Side-chain requirements for a nanobody against an Enterobacteriaceae cold-shock protein

A surface that mixes nonpolar side chains with charged and hydroxyl groups poses a double problem: a binder must cover the greasy parts without stranding the polar ones away from water. The site examined here, on a cold-shock protein from Enterobacteriaceae, was of this kind. All structures and effects on binding described below were computed, and none was measured.

Target sequence, possibly a single domain of the protein: MPGLIGYWKQFPTKDEYIKKHNMSKISCYSCGHEKFSDVGLIQVWDNHRRILCAKCKTTLFREED

Starting nanobody (VHH): QVQLQESGGGLVQPGGSLRLSCAASGSISDILDEGWYRQVPGKERELVATIAFDGVPLFADSARGRFTISRGNAKNTVYLQMNNLKPEDTAVYYCWSLTWSNLREFTWGQGTQVTVSS

Predicted complex (target, then binder):
């Protein structure tokens, strides 16, 4: 099984996400929604963030605080 | 809102096994991540295992290779299978969940005592 950081690194960075989906305006690739929520990896205040679509809850990309 | 209740704790000899259960009730469709923390008296809670909303199990280094985490078919129960238990595993084990309605705080259970002693 991947470790915690390894799991997180499987998600693209924001720039990789934009490039992968050829987006001029960032949105959820699955449902088109344009608002996002973020959540930590281990703890709520974890610097390793997962960025989710606020509508369909799909994990889209990662960020580091 | 979601309520969590742990069960399955107890006294076990070193090398033994226990299976902890975390039963969720209420708005269970709102649950994203779930997992287990543990706390030795006088110390901070520490991560044991998490199961991400996509089903991927994740473990702290102290648990890797000895513990497994899984969801029941109805997604209202999370199990922590603990094998090859050591005295260092003695703690109160807390189930937790992260819900879509509140991404800023975990919901916690009341805890179940695990004691590993010869």
């Amino acid at each position: 099984m991947p470790g915690l950081i390894g799991y997180w690194k499987q998600f693209p960075t924001k720039d990789e996400y934009i490039k992968k989906h050829n987006m001029s305006k960032i949105s959820c690739y699955s449902c088109g929604h344009e608002k996002f929520s973020d959540v930590g990896l281990i703890q709520v205040w974890d610097n390793h963030r997962r960025i989710l679509c606020a509508k369909c809850k799909t994990t889209l990309f990662r960020e580091e605080d | 809102q979601v309520q969590l209740q742990e069960s399955g704790g107890g006294l076990v000899q070193p090398g033994g096994s226990l299976r902890l259960s975390c039963a969720a009730s209420g708005s269970i469709s709102d649950i994203l991540d779930e997992g287990w923390y543990r706390q030795v008296p006088g110390k901070e809670r520490e991560l044991v295992a998490t199961i991400a909303f996509d089903g991927v199990p994740l473990f702290a280094d102290s648990a890797r290779g000895r513990f497994t985490i899984s969801r029941g078919n109805a997604k209202n129960t999370v199990y922590l299978q603990m094998n090859n238990l050591k005295p260092e595993d003695t703690a109160v084990y807390y189930c937790w969940s992260l819900t879509w309605s509140n991404l800023r705080e975990f919901t916690w259970g009341q805890g179940t005592q695990v004691t590993v002693s010869s």

Residues were numbered sequentially along each chain, without an antibody scheme, and belong to the binder unless labelled as the target's. Each round was compared with the best design so far, called the reference.

Round 1 changed L to R at position 32, A to E at 52 and R to M at 104, and was predicted to be damaging. These positions lay in the binding loops CDR1, CDR2 and CDR3, respectively. Neither the start nor the variant could be placed reliably on the target, so contacts offered no explanation.

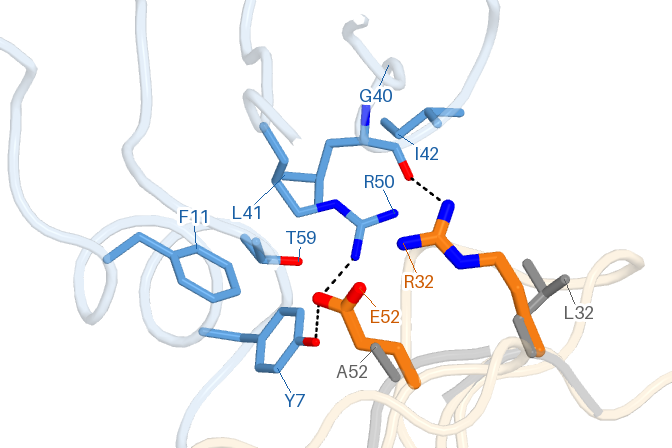
Substitutions at 32 and 52 near target Y7, L41 and R50, with the old binder overlaid on the new pose (old side chains gray, new ones orange, target residues blue). Here and below, any dashes link polar atoms that lie close in one sampled model; the text goes by what most predictions agree on, which may be fewer bonds.

In round 2, D to S at position 30, L to F at 32 and F to I at 53 were expected to reduce affinity. The set removed a charge from CDR1 and reshaped two nonpolar side chains, but the binding mode stayed uncertain.

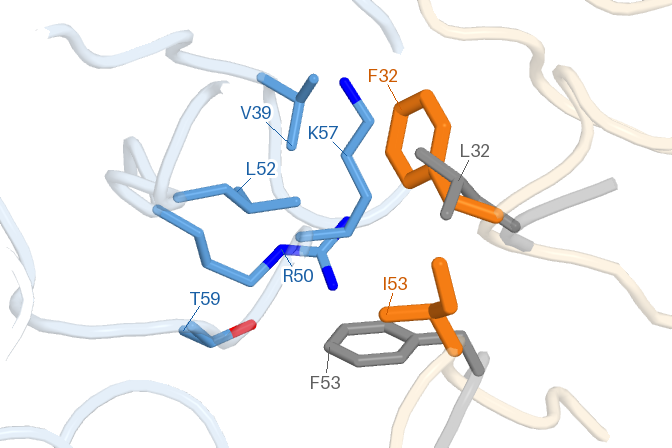
Substitutions at 32 and 53 with target V39, R50 and L52.

Round 3 combined D to Y at position 33, D to R at 54 and L to S at 103, and was predicted to destabilize the complex. Two acidic groups were lost, although no dependable pose linked them to the result.

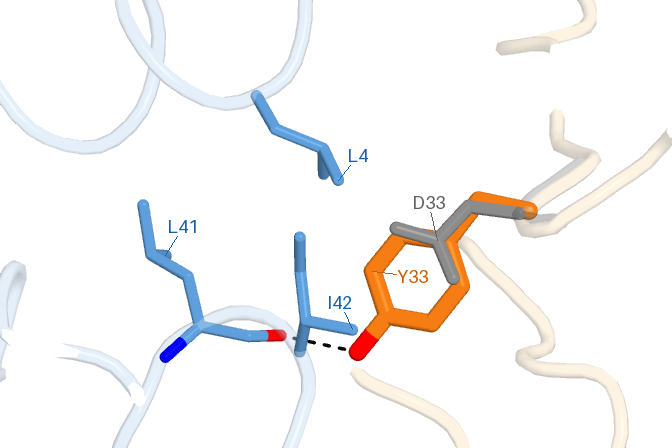
D to Y at 33 near target L4, L41 and I42, with the old binder overlaid on the new pose.

In round 4, F to H at position 53, V to F at 56 and L to Q at 58 were predicted to be tolerated, without gain. This remodelling of CDR2 left the orientation unresolved.

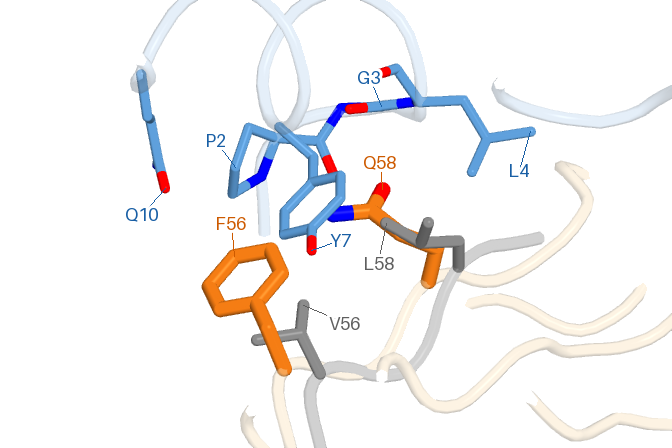
Substitutions at 56 and 58 with target L4, Y7 and Q10.

L to I at position 58 and E to R at 105, in round 5, were expected to reduce affinity. Neither the branching change in CDR2 nor the charge reversal in CDR3 could be tied to a contact.

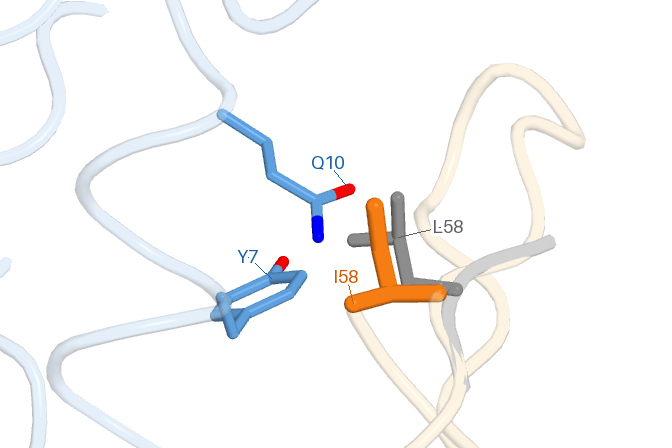
L to I at 58 near target Y7 and Q10, with the old binder overlaid on the new pose.

Round 6 paired D to R at position 33 with R to F at 104 and was predicted to be damaging. One charge was reversed and another removed, again without an interpretable interface.

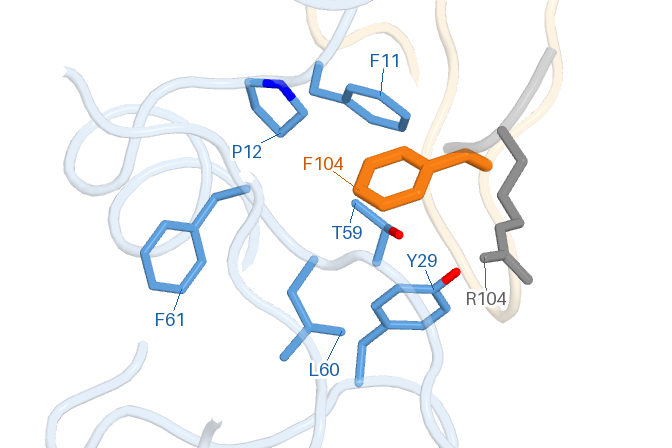
R to F at 104 near target F11, Y29 and F61, with the old binder overlaid on the new pose.

P to F at position 57, in round 7, was predicted to be neutral. Exchanging a rigid CDR2 proline for an aromatic residue did not settle the pose.

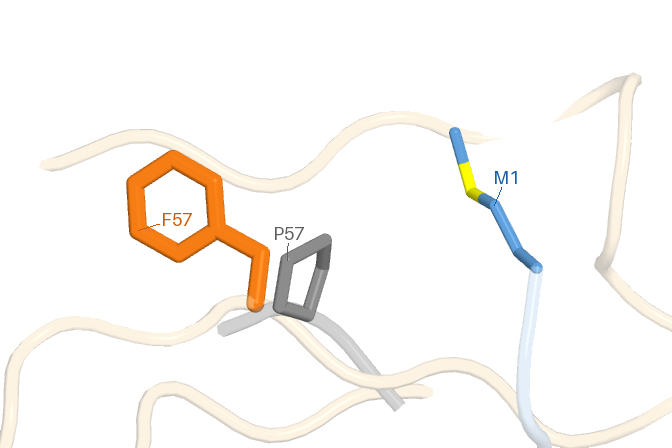
P to F at 57 beside target M1.

Round 8 introduced F to Y at position 59 and W to F at 100, with little expected effect on affinity. Both positions stayed aromatic and the placement stayed doubtful. The starting design was still the reference.

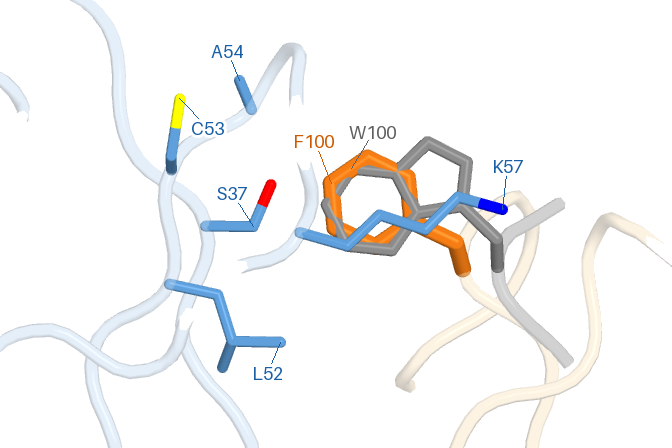
W to F at 100 with target S37, L52 and K57.

In round 9, A to I at position 52, L to G at 58 and F to H at 59 were predicted to stabilize the complex greatly, and this variant became the reference. A well-defined pose emerged, with I52 packed against target L4, Y7, L41 and R50. G58 grazed target M1 and L4, while H59 formed a backbone-to-backbone hydrogen bond with target M1. The larger side chain at 52 plausibly filled a mostly nonpolar patch while glycine let CDR2 approach the target helix, but the three contributions were not separated.

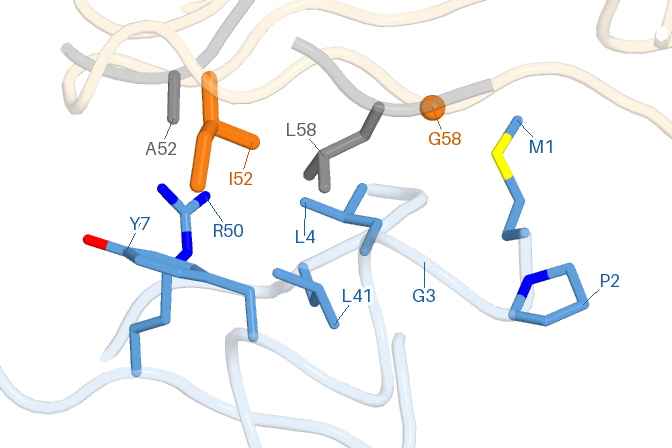
Substitutions at 52 and 58 with target M1, L4, Y7, L41 and R50.

Round 10 changed L to F at position 32 and F to M at 53, a pair predicted to be tolerated but not carried forward. L32 had rested on target V39, whereas F32 also reached target R50 and L52. Position 53 remained loosely engaged, and L98 gained packing against target V44. The added nonpolar contact brought no evident benefit.

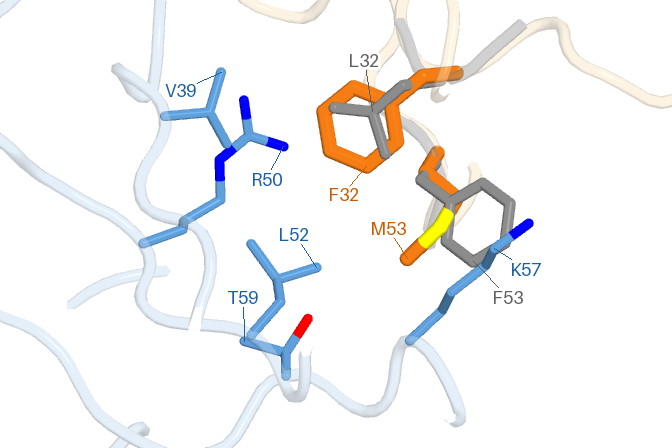
Substitutions at 32 and 53 with target V39, R50, L52, K57 and T59.

In round 11, E to L at position 105 and F to M at 106 were expected to leave affinity about unchanged, and the reference stood. Either residue at 105 only brushed target V44. F106 had packed against that valine, while M106 merely skimmed target Q43, suggesting that this CDR3 contact was dispensable.

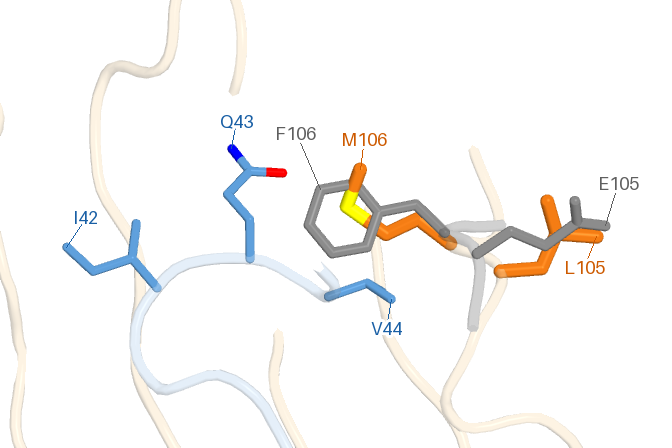
Substitutions at 105 and 106 with target I42, Q43 and V44.

F to H at position 53 and V to H at 56, in round 12, were predicted to be advantageous, and both entered the reference. F53 had made only glancing contact with target R50 and K57. H53 hydrogen-bonded to target R50, T59 and the backbone of target K57, and packed against target L52. H56 kept the valine's contacts with target L4 and Y7. Elsewhere, L32 gained target L52, and W100 gained target S37 and A54. Histidine can donate and accept hydrogen bonds, which probably suited the polar surroundings of 53, although that substitution was not isolated and had brought no gain with different partners in round 4.

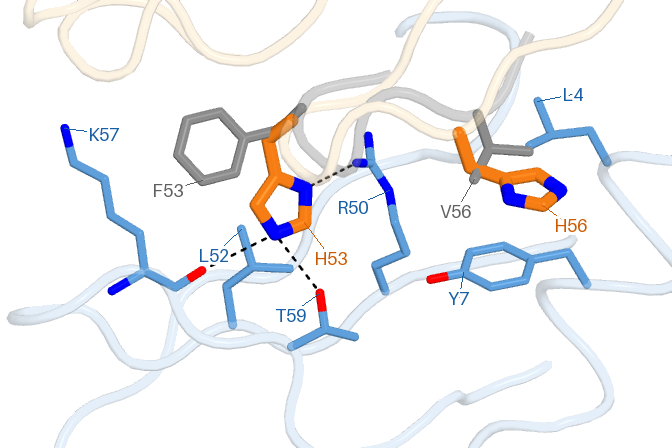
Substitutions at 53 and 56 with target L4, Y7, R50, K57 and T59.

Round 13 combined L to P at position 32, D to P at 33 and F to Y at 106, and was predicted to destabilize the complex severely. In the reference, L32 covered target V39 and L52, D33 formed a salt bridge with target R50, and F106 lay against target V44. The variant could no longer be placed reliably. Consecutive prolines removed the acid and may have distorted CDR1, though the tyrosine could also have contributed.

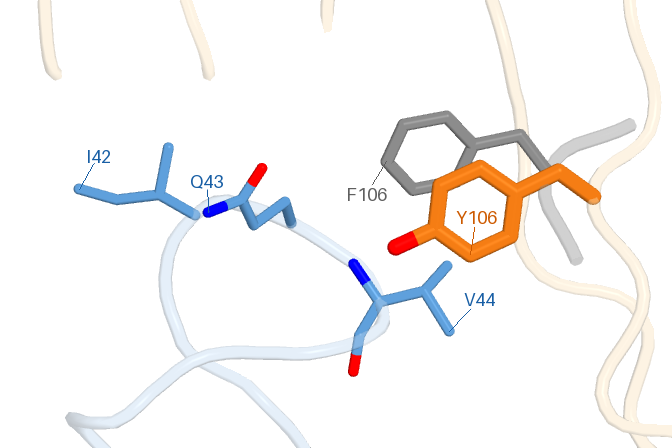
F to Y at 106 near target I42, Q43 and V44, with the variant overlaid on the earlier pose.

In round 14, S to R at position 29, D to E at 54 and L to Y at 103 were expected to reduce affinity sharply. D54 had packed against and hydrogen-bonded to target Y7. The longer E54 instead reached target F11 and T59 and formed a salt bridge with target R50, while H53 lost its hydrogen bonds to target R50 and T59. The glutamate may thus have taken its neighbour's partners. R29 and Y103 made no lasting contact, and target V39 lost the packing of both L32 and L103. R104 gained contacts but came close to the like charge of target R49.

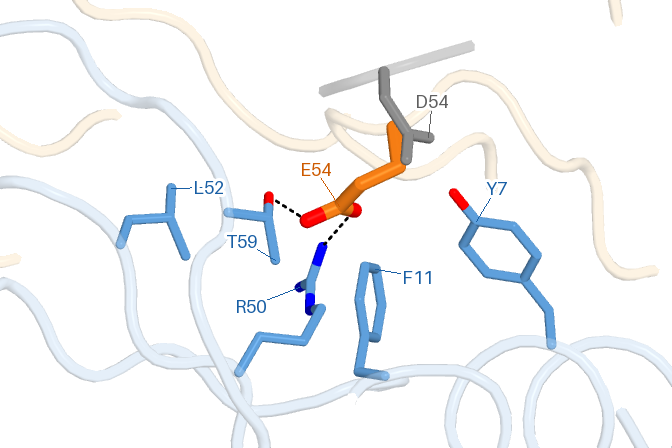
D to E at 54 with target Y7, F11, R50 and T59.

S to K at position 29, P to H at 57 and G to K at 58, in round 15, were predicted to be highly damaging. Positions 29 and 57 lost their faint contacts. K58 packed against target L4, but H56 lost that residue and H53 lost its bond to target R50. A long side chain at 58 may have shifted CDR2.

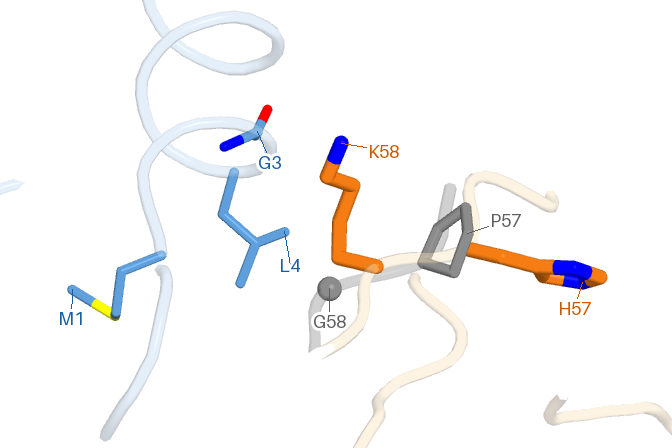
Substitutions at 57 and 58 with target M1, G3 and L4.

Round 16 changed H to V at position 56 and G to L at 58, and was predicted to destabilize the complex strongly. L58 lay against target L4 and Y7, while V56 kept only the tyrosine. Despite new contacts with target I42 and Q43, I52 lost target L4, H53 its bond to target R50, and D54 its packing on target Y7. Because V56 had been accommodated in round 9, crowding at 58 was the likelier cause.

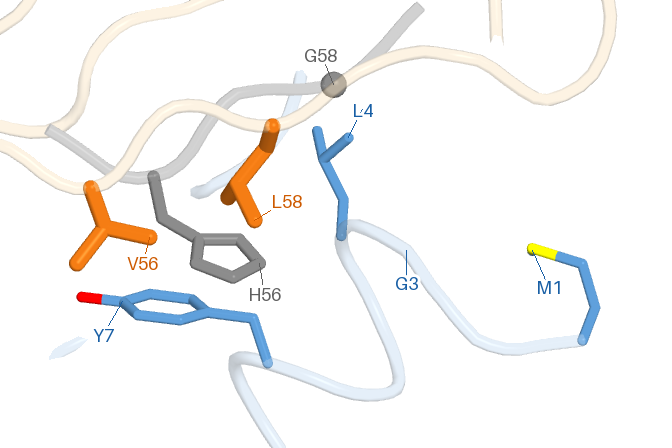
Substitutions at 56 and 58 with target M1, L4 and Y7.

In round 17, D to E at position 33 and L to F at 103 were expected to reduce affinity greatly. D33 had paired with target R50 and L103 had rested on target V39, but the variant had no trustworthy pose. Both substitutions added size while preserving chemical class, suggesting a tight geometric requirement at one or both positions.

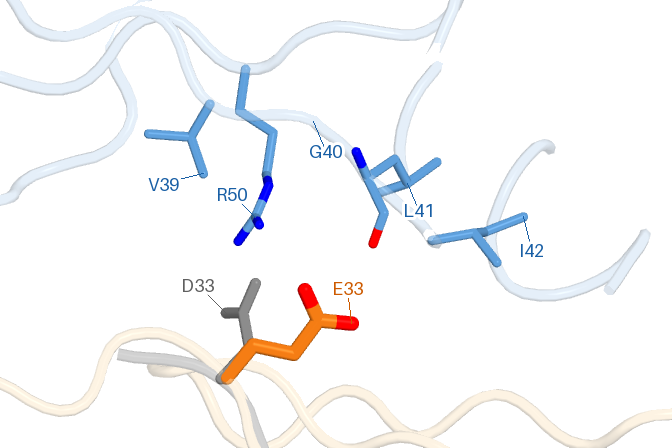
D to E at 33 near target V39, L41 and R50, with the variant overlaid on the earlier pose.

R to K at position 104, in round 18, was predicted to be tolerated, leaving the round 12 design as the reference. Both basic residues only grazed target V44, consistent with a peripheral role. W100 lost its packing on target A54 at no apparent cost.

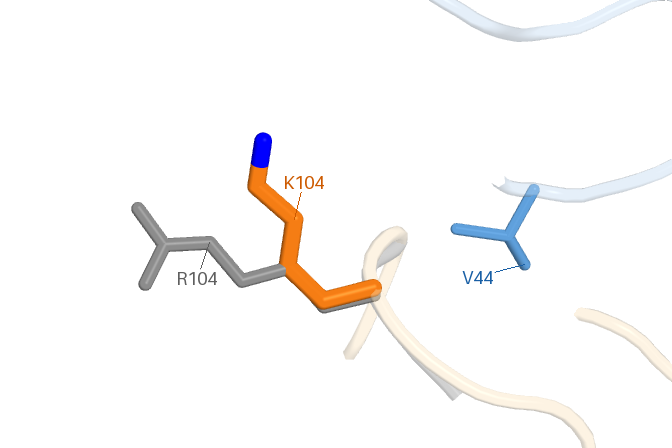
R to K at 104 beside target V44.

Round 19 changed I to L at position 52, which was expected to enhance affinity and was kept. In the reference, I52 contacted target L4, Y7 and R50, whereas leucine contacted target L4, Y7 and L41. T50 gained packing on target L4 as H56 lost it. This lone substitution moved a branch point without changing size, so a better fit to the nonpolar patch was the likely explanation.

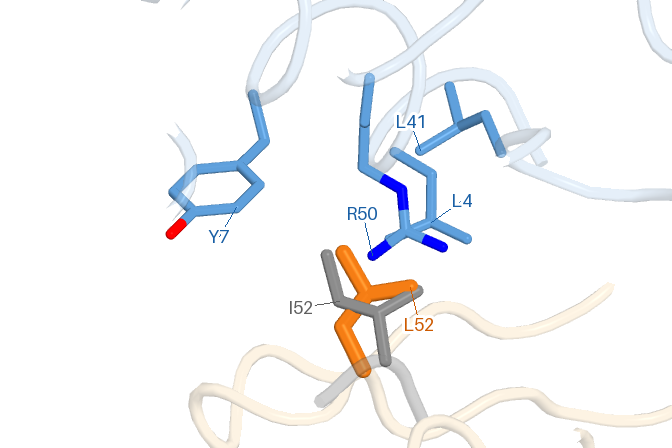
I to L at 52 with target L4, Y7, L41 and R50.

The round 19 design was the best overall and was predicted to form a far more stable complex than the start. It differed only in CDR2, carrying L52, H53, H56, G58 and H59.

Final sequence: QVQLQESGGGLVQPGGSLRLSCAASGSISDILDEGWYRQVPGKERELVATILHDGHPGHADSARGRFTISRGNAKNTVYLQMNNLKPEDTAVYYCWSLTWSNLREFTWGQGTQVTVSS

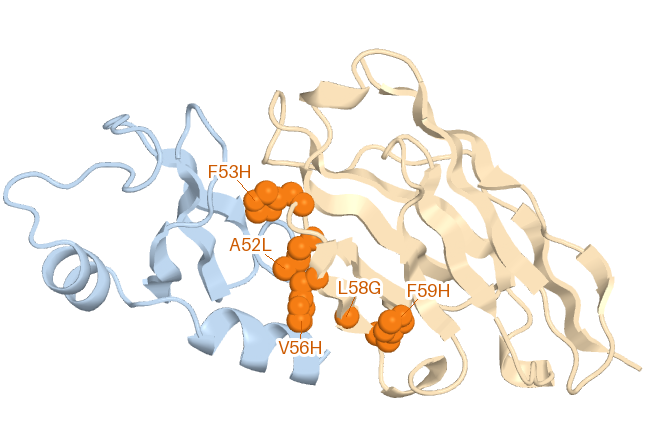
The final complex, with the target pale blue, the binder pale orange and side chains that differ from the start as orange spheres.

Overall, the predictions favored a CDR2 with leucine at 52 against target L4, Y7 and L41, and histidine at 53 bonding to target T59 and the backbone of target K57. They also favored a short acid at 54 and histidine at 56 against target Y7, with glycine at 58 leaving room. Around this core, the modelled interface used D33 to pair with target R50, L32 and L103 to cover target V39, and W100 to lie across target S37, L52 and K57. Positions 104 to 106 accepted some variation. The predictions disfavored variants with bulk at 58, prolines at 32 and 33, longer acids at 33 or 54, or aromatic rings at 103, although each of these was tested only alongside other substitutions.